The target is the lactose-specific EIIA component of the PTS system from Enterococcaceae.

Target sequence: MSIEEISFNLISLGGESFSVMMEALDYSEKGDIKKQQELMNEAEKLMNKAHNFQTKLLTNEAQGNKNEINVLLIHAQDTLMNTILAATLIKKMCRMNERLLKLEGEE

Starting nanobody, numbered sequentially along the chain: QVQLQESGGGLVQAGGSLRLSCAASGTFPRIYAMGWYRQAPGKEREFVATINRYGFTFYADSVKGRFTISRDNAKNTVYLQMNSLKPEDTAVYYCAVPDIYRSEDIEAEFYWGQGTQVTVSS

The predicted pose of the binder on its target:
Amino acid sequence: MSIEEISFNLISLGGESFSVMMEALDYSEKGDIKKQQELMNEAEKLMNKAHNFQTKLLTNEAQGNKNEINVLLIHAQDTLMNTILAATLIKKMCRMNERLLKLEGEE
Amino acid sequence: QVQLQESGGGLVQAGGSLRLSCAASGTFPRIYAMGWYRQAPGKEREFVATINRYGFTFYADSVKGRFTISRDNAKNTVYLQMNSLKPEDTAVYYCAVPDIYRSEDIEAEFYWGQGTQVTVSS
Repeated sequence: MSIEEISFNLISLGGESFSVMMEALDYSEKGDIKKQQELMNEAEKLMNKAHNFQTKLLTNEAQGNKNEINVLLIHAQDTLMNTILAATLIKKMCRMNERLLKLEGEE
Repeated sequence: QVQLQESGGGLVQAGGSLRLSCAASGTFPRIYAMGWYRQAPGKEREFVATINRYGFTFYADSVKGRFTISRDNAKNTVYLQMNSLKPEDTAVYYCAVPDIYRSEDIEAEFYWGQGTQVTVSS
């Protein structure tokens, strides 16, 4: 598997996972906890697949490939890092929304 | 499931231009990235270009400056404008979308179109 193929998959998996988590946050704001949880689970599966491709990228470089960096590889890395950060932040935001909605309903 | 349908291939003289299209259809809601690969007779399939849904593009060195990838997100369609064509660009061109929803797979696979033949005569 070429670096281009690995990078292409990282971008697709990471980008889709990020999009799915943003949708989950939208449902969290509406109080739809079931849909929010379904989407977060989907996003986690996509992230796990992206992690496997990241491992292949590291193995590819360790096997004596040039350390040549191109814009596609850089974008693959930034996509993955943004998705990892988003997973942490959005989980916290979903928990905060649940608390806020409960307080609003207790009037 | 994704179905990919390419069009726009054909015979063209060196220095000419062609525009390829690939429409994606199916039952999944989102396609983050789309791309093009090509395979010349007796050679391995090689990467040509990719575009994500926000417009980031990347090109193989062999086509940089001559080919332009674009997409219409509303139509799930990707385009490849090929200018200054050379006989070396002769190949079957395949639209590609990574198969990100396979649950048991730890290796990459792609949804591929059937391919469209591009032939550049000298």

All structures and outcomes here were computed, and none was measured.

The first round made two edits, Phe56→Gln in CDR2 and Ile100→Ser in CDR3. Phe56 had rested against the target's His75, while Ile100 lay among its Ser12, Leu13, Glu16 and Leu46. The predicted outcome was a loss of binding. No reliable pose emerged, perhaps because two nonpolar contacts were given up at once, and the starting design remained the template.

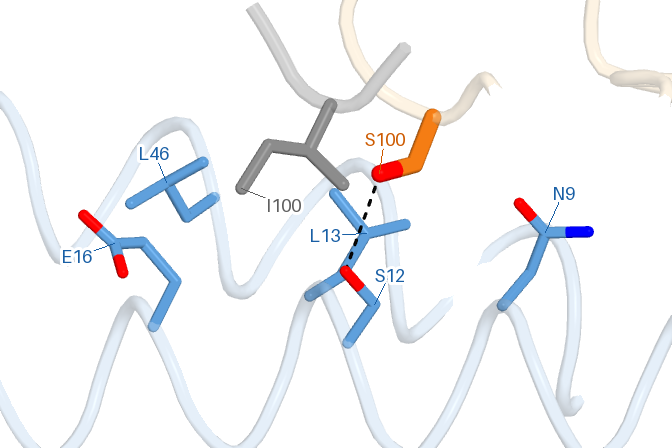
Ile100→Ser near Ser12, Leu13, Glu16 and Leu46, with the old side chain gray, the new one orange and target residues blue. Dashes in these pictures mark polar contacts in a single prediction; some don't hold up in repeat predictions, and the text doesn't count them.

Next came Arg30→Tyr in CDR1 and Phe58→Leu in CDR2. Arg30 had formed salt bridges with the target's Glu16, Glu23 and Glu42, and Phe58 had covered its Asn70, Val71 and Leu72. This form was predicted to perform worse than the template and could not be placed with confidence. Tyrosine cannot form those salt bridges, but either edit could have been responsible.

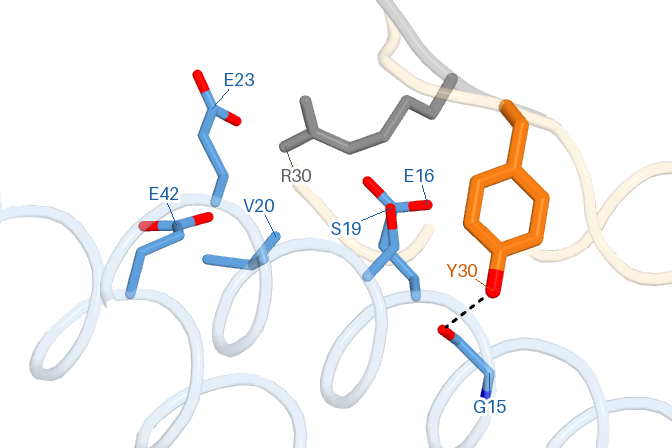
Arg30→Tyr beside the target's Glu16, Glu23 and Glu42.

Round three paired Tyr32→Leu in CDR1 with Asn52→Pro in CDR2. Tyr32 had lain across the target's Ile11, Ser12 and Gly15, and Asn52 had hydrogen-bonded to its His75. The modelled binder gripped less firmly, with no dependable pose. Leucine offers less flat surface than tyrosine, and proline has no polar side chain, so both contacts may have suffered.

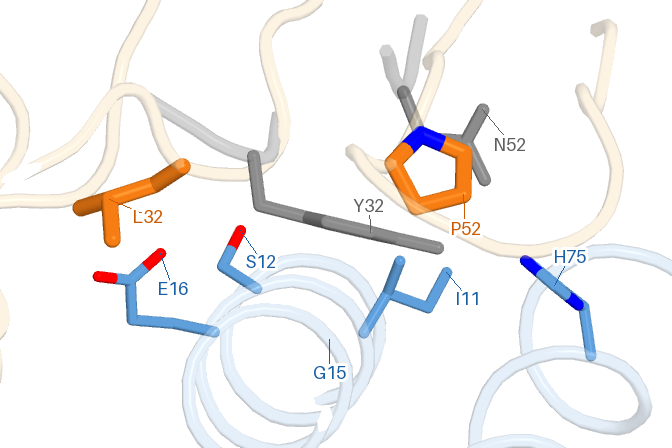
Tyr32→Leu and Asn52→Pro with the target's Ile11, Ser12, Gly15 and His75.

The Phe56→Tyr, Phe58→Leu variant altered the rings that met the target's His75 and its Asn70 to Leu72 stretch. It was predicted to be the weaker binder. Its placement was uncertain, leaving no contacts to explain why such mild edits hurt.

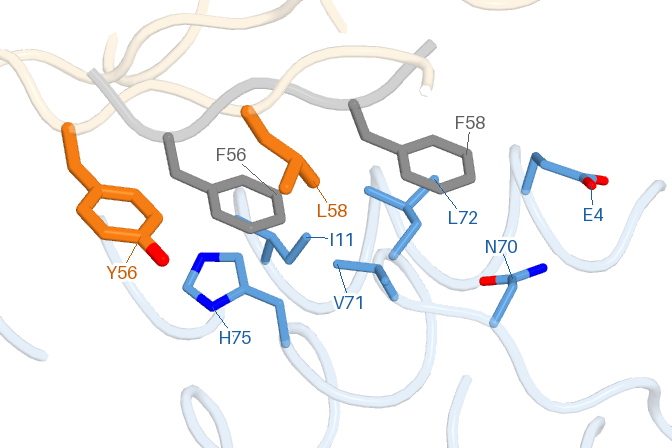
Phe56→Tyr and Phe58→Leu near the target's Val71, Leu72 and His75.

Round five combined Gly35→Arg, at a CDR1 position that grazed the target's Phe8, with Phe58→Pro, next to its Val71 and Leu72. The model expected diminished binding and settled on no clear pose. Arginine may have been too bulky, or proline may have distorted the backbone.

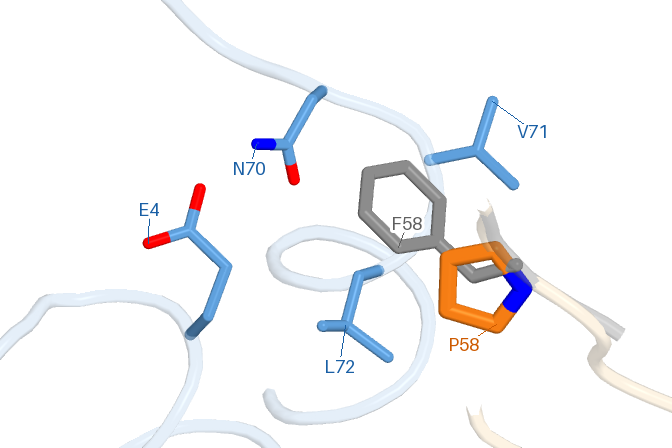
Phe58→Pro, laid onto the template's pose, beside the target's Asn70, Val71 and Leu72.

Round six brought Asn52→Glu and Phe58→Val, again at the hydrogen bond to the target's His75 and the packing around its Val71. The predicted outcome was a gain in binding. Glu52 kept that hydrogen bond and also leaned on His75 and the target's Ile11, probably thanks to its longer reach. Val58 still covered Val71 and Leu72, so a ring was apparently unnecessary there. Neither edit could be credited alone, and both entered the template.

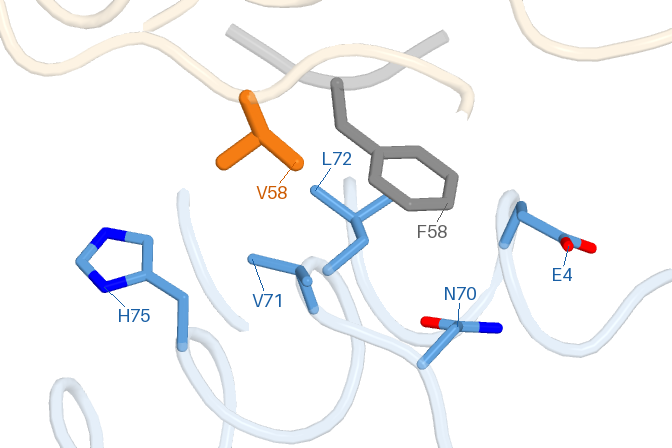
Phe58→Val facing the target's Val71, Leu72 and His75.

Then came Arg30→Glu and Ile100→Asn. Arg30 now paired with the target's Glu16 and Glu23, while Ile100 still lay against its Ser12, Leu13, Glu16 and Leu46. This form was predicted to perform on a par with the template, which was kept. Glu30 made no lasting contact, but Asn100 hydrogen-bonded to the side chain and backbone of Ser12, and the binder's Tyr101 gained a bond to Glu16. The new bonds may have offset the lost salt bridges.

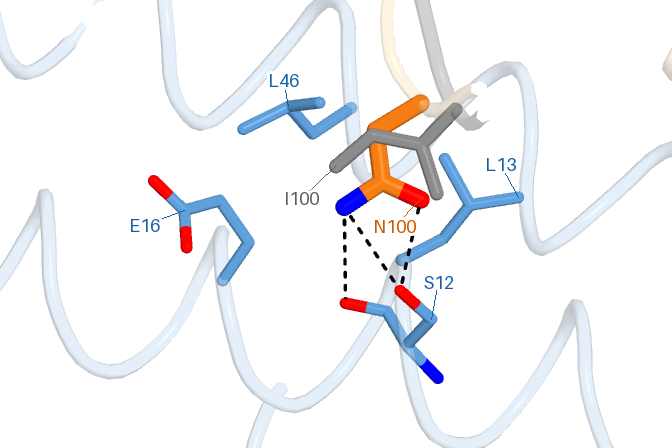
Ile100→Asn among the target's Ser12, Leu13, Glu16 and Leu46.

Round eight made Tyr32→Ser and Met34→Leu in CDR1. Tyr32 had covered the target's Ile11 and Gly15, whereas Met34 only brushed its Phe8. The modelled binder gripped far less firmly and had no trustworthy pose. Glycine leaves an open patch on a helix, which a ring can cover and serine probably cannot.

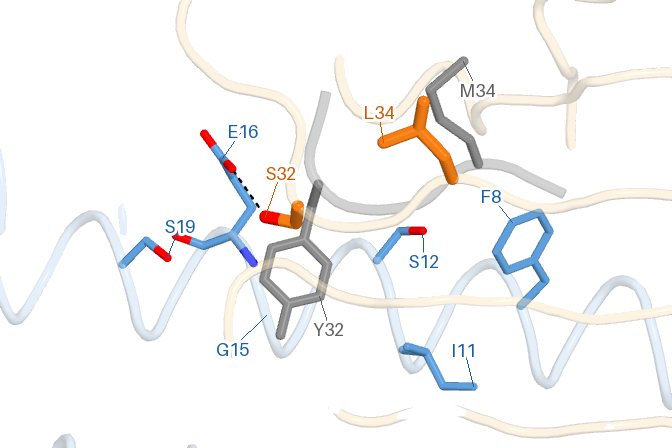
Tyr32→Ser and Met34→Leu near the target's Phe8, Ile11 and Gly15.

The Tyr32→Asn, Thr50→Asn variant changed that same ring along with a CDR2 residue that pressed on the target's Phe8. It was predicted to be much the weaker binder, and its position was unresolved. Small polar amides likely suited this largely nonpolar surface poorly.

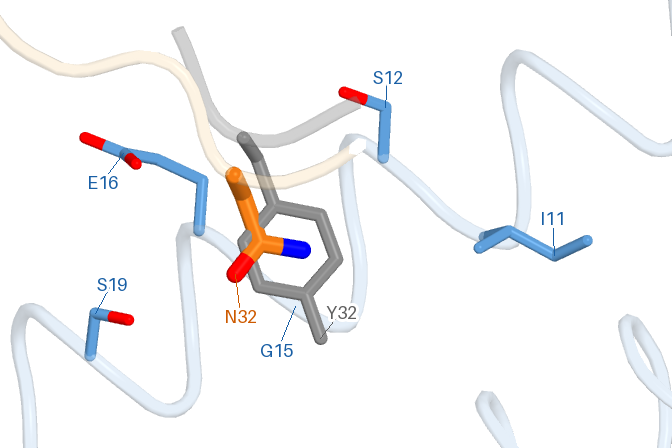
Tyr32→Asn beside the target's Ile11, Ser12 and Gly15.

Round ten took Ala33→Glu in CDR1 and Ala108→Leu in CDR3. Ala33 had touched the target's Phe8, and Ala108 its Met1 and Phe53. The model expected sharply diminished binding and found no convincing pose. A charge buried against Phe8 could have been costly, as could crowding by the leucine.

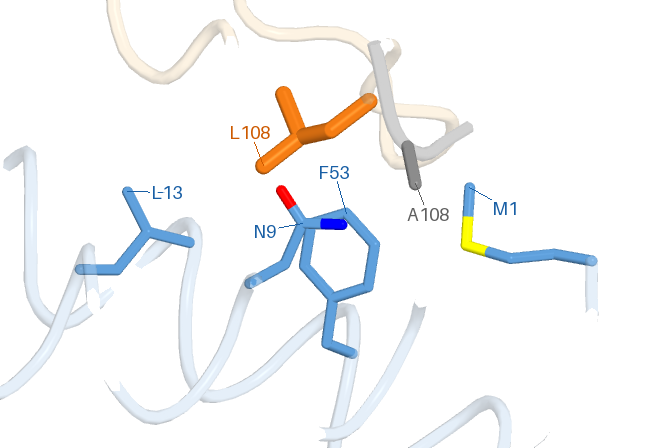
Ala108→Leu near the target's Met1, Asn9, Leu13 and Phe53.

Next were Glu52→Asp and, in CDR3, Ser103→Gly. Glu52 had engaged the target's Ile11 and His75, and Ser103 had made a backbone hydrogen bond with its Lys49. The predicted outcome was a loss of binding. Asp52 kept the bond to His75 but lost the packing, plausibly because it is one carbon shorter, and Gly103 scarcely reached Lys49.

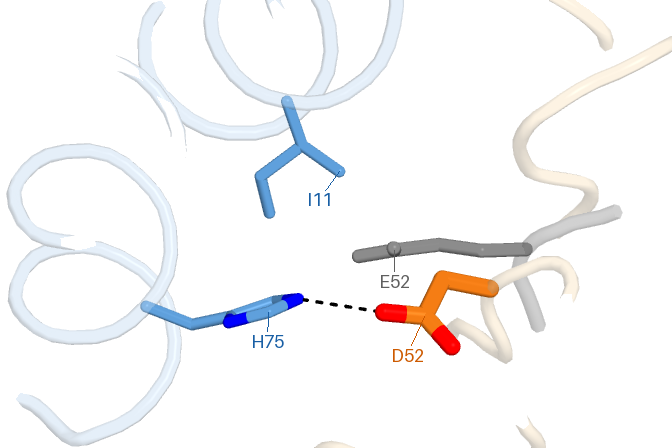
Glu52→Asp with the target's Ile11 and His75.

Round twelve tried Arg30→Asn and Tyr32→Gln, replacing the partners of the target's Glu16 and Glu23 and of its Ile11 and Gly15. This form was predicted to perform worse than the template. Asn30 hardly met Glu16, while Gln32 hydrogen-bonded to Glu16 and the target's Ser19 but left Ile11. Those bonds apparently did not make up for the lost packing and salt bridges, including one from the binder's Arg53.

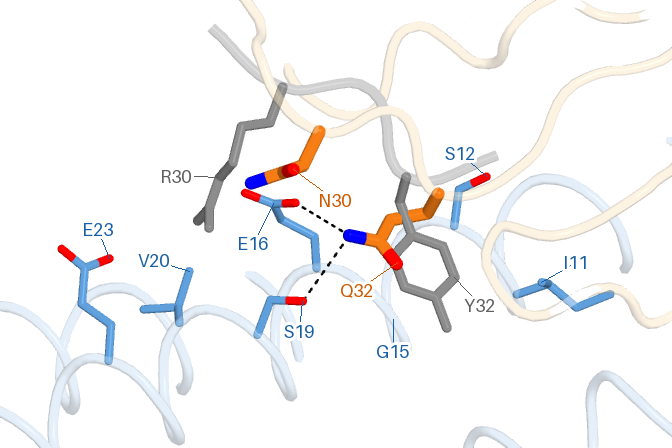
Arg30→Asn and Tyr32→Gln near the target's Ile11, Gly15, Glu16, Ser19 and Glu23.

Round thirteen joined Arg53→Lys in CDR2 with Pro98→Ser in CDR3. Arg53 had bonded with the target's Glu16 and Ser19, and Pro98 had sat against its Phe8, Asn9 and Ser12. The modelled binder gripped more firmly. Lys53 kept the Glu16 salt bridge, though not the Ser19 bond. Ser98 stayed against Phe8 and added a hydrogen bond to Asn9, which proline's side chain cannot make. That may have helped, although the edits were not separated, and both joined the template.

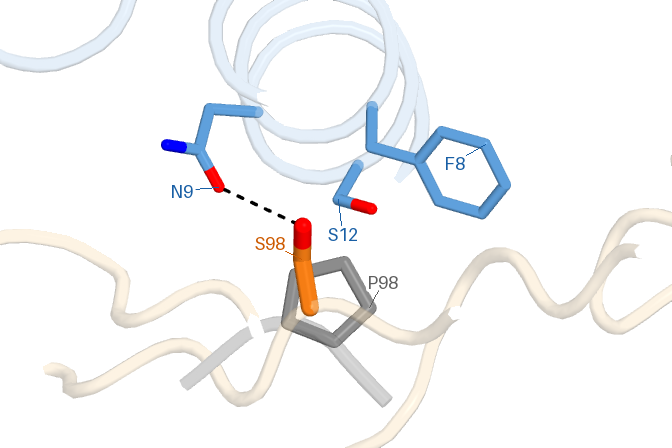
Pro98→Ser beside the target's Phe8, Asn9 and Ser12.

The Glu52→Asp, Glu107→Asp variant shortened two acidic side chains. Glu52 had reached the target's Ile11 and His75, and Glu107, in CDR3, its Asn52, Phe53 and Lys56. This was predicted to be a far weaker binder, with no credible pose. Since the charges were unchanged, lost reach was a likely cause.

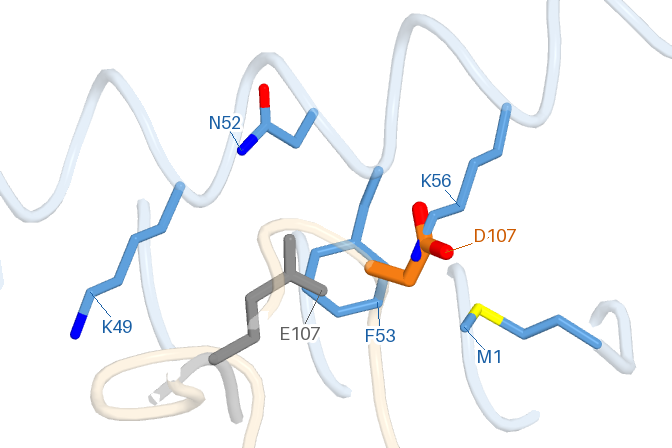
Glu107→Asp, laid onto the template's pose, near the target's Asn52, Phe53 and Lys56.

Round fifteen made Arg102→Tyr and Phe110→His in CDR3. Arg102 had formed a salt bridge with the target's Glu42, and Phe110 had lain on its Glu4, Glu5 and Phe8. The model expected diminished binding. Tyr102 found no stable partner, His110 lost Glu4, and the loop shed backbone bonds to the target's Lys49. Losing the charge, making the ring more polar, or both may have loosened CDR3.

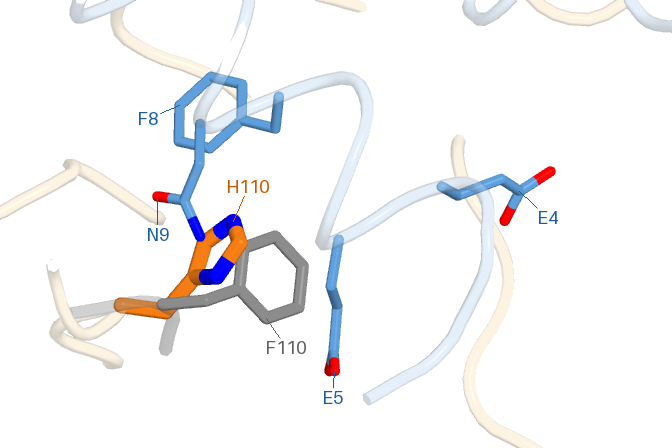
Phe110→His against the target's Glu4, Glu5 and Phe8.

Round sixteen combined Ala33→Ile with Glu109→Lys in CDR3. Ala33 had touched the target's Phe8, while Glu109 only skimmed its Asn9. The predicted outcome was a gain in binding, and both edits were kept. Ile33 spread across Phe8 and the target's Ile11 and Ser12, plausibly filling space that alanine left empty. Lys109 remained peripheral, but could have contributed, since CDR3 contacts shifted and the binder's Asp105 gained a salt bridge to the target's Lys49.

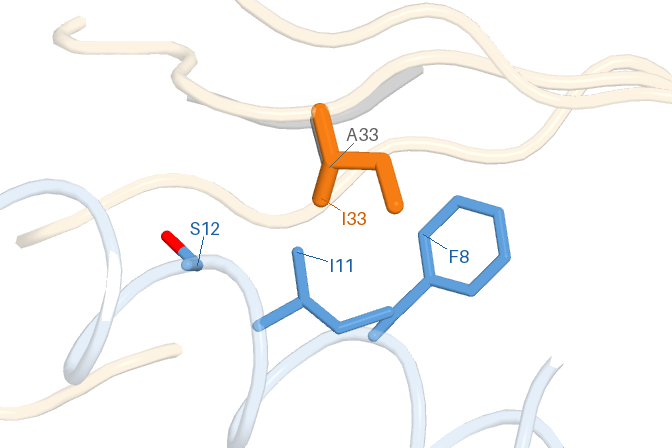
Ala33→Ile against the target's Phe8, Ile11 and Ser12.

That design was the best overall, predicted to bind far better than the start, with a confidently modelled interface. It carried Ala33→Ile, Asn52→Glu, Arg53→Lys, Phe58→Val, Pro98→Ser and Glu109→Lys.

Final sequence: QVQLQESGGGLVQAGGSLRLSCAASGTFPRIYIMGWYRQAPGKEREFVATIEKYGFTVYADSVKGRFTISRDNAKNTVYLQMNSLKPEDTAVYYCAVSDIYRSEDIEAKFYWGQGTQVTVSS

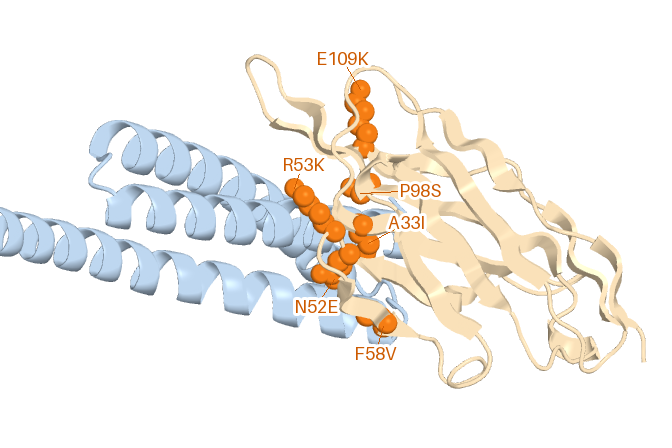
The final complex, with the target pale blue, the binder pale orange and the side chains that differ from the start as orange spheres.

With the caution that every edit came in a pair, the predictions favored close packing along the target's helix from Phe8 to Gly15, supplied by the binder's Tyr32, Ile33, Thr50 and Phe110. They favored a small hydrogen-bonding residue at binder position 98 for the target's Asn9 and Ser12. Around the target's Val71 and His75, they favored a compact valine at 58, the original Phe56 and the reach of glutamate at 52.

Further out, the favored design matched charges, with the binder's Arg30, Lys53 and Arg102 facing the target's Glu16, Arg102 also meeting Glu42, and Asp105 facing Lys49. Binder positions 30 and 100 showed some latitude when changed together. The predictions argued against replacing Tyr32, putting a charge at 33 or 35 beside the target's Phe8, placing proline at 52 or 58, and shortening Glu52.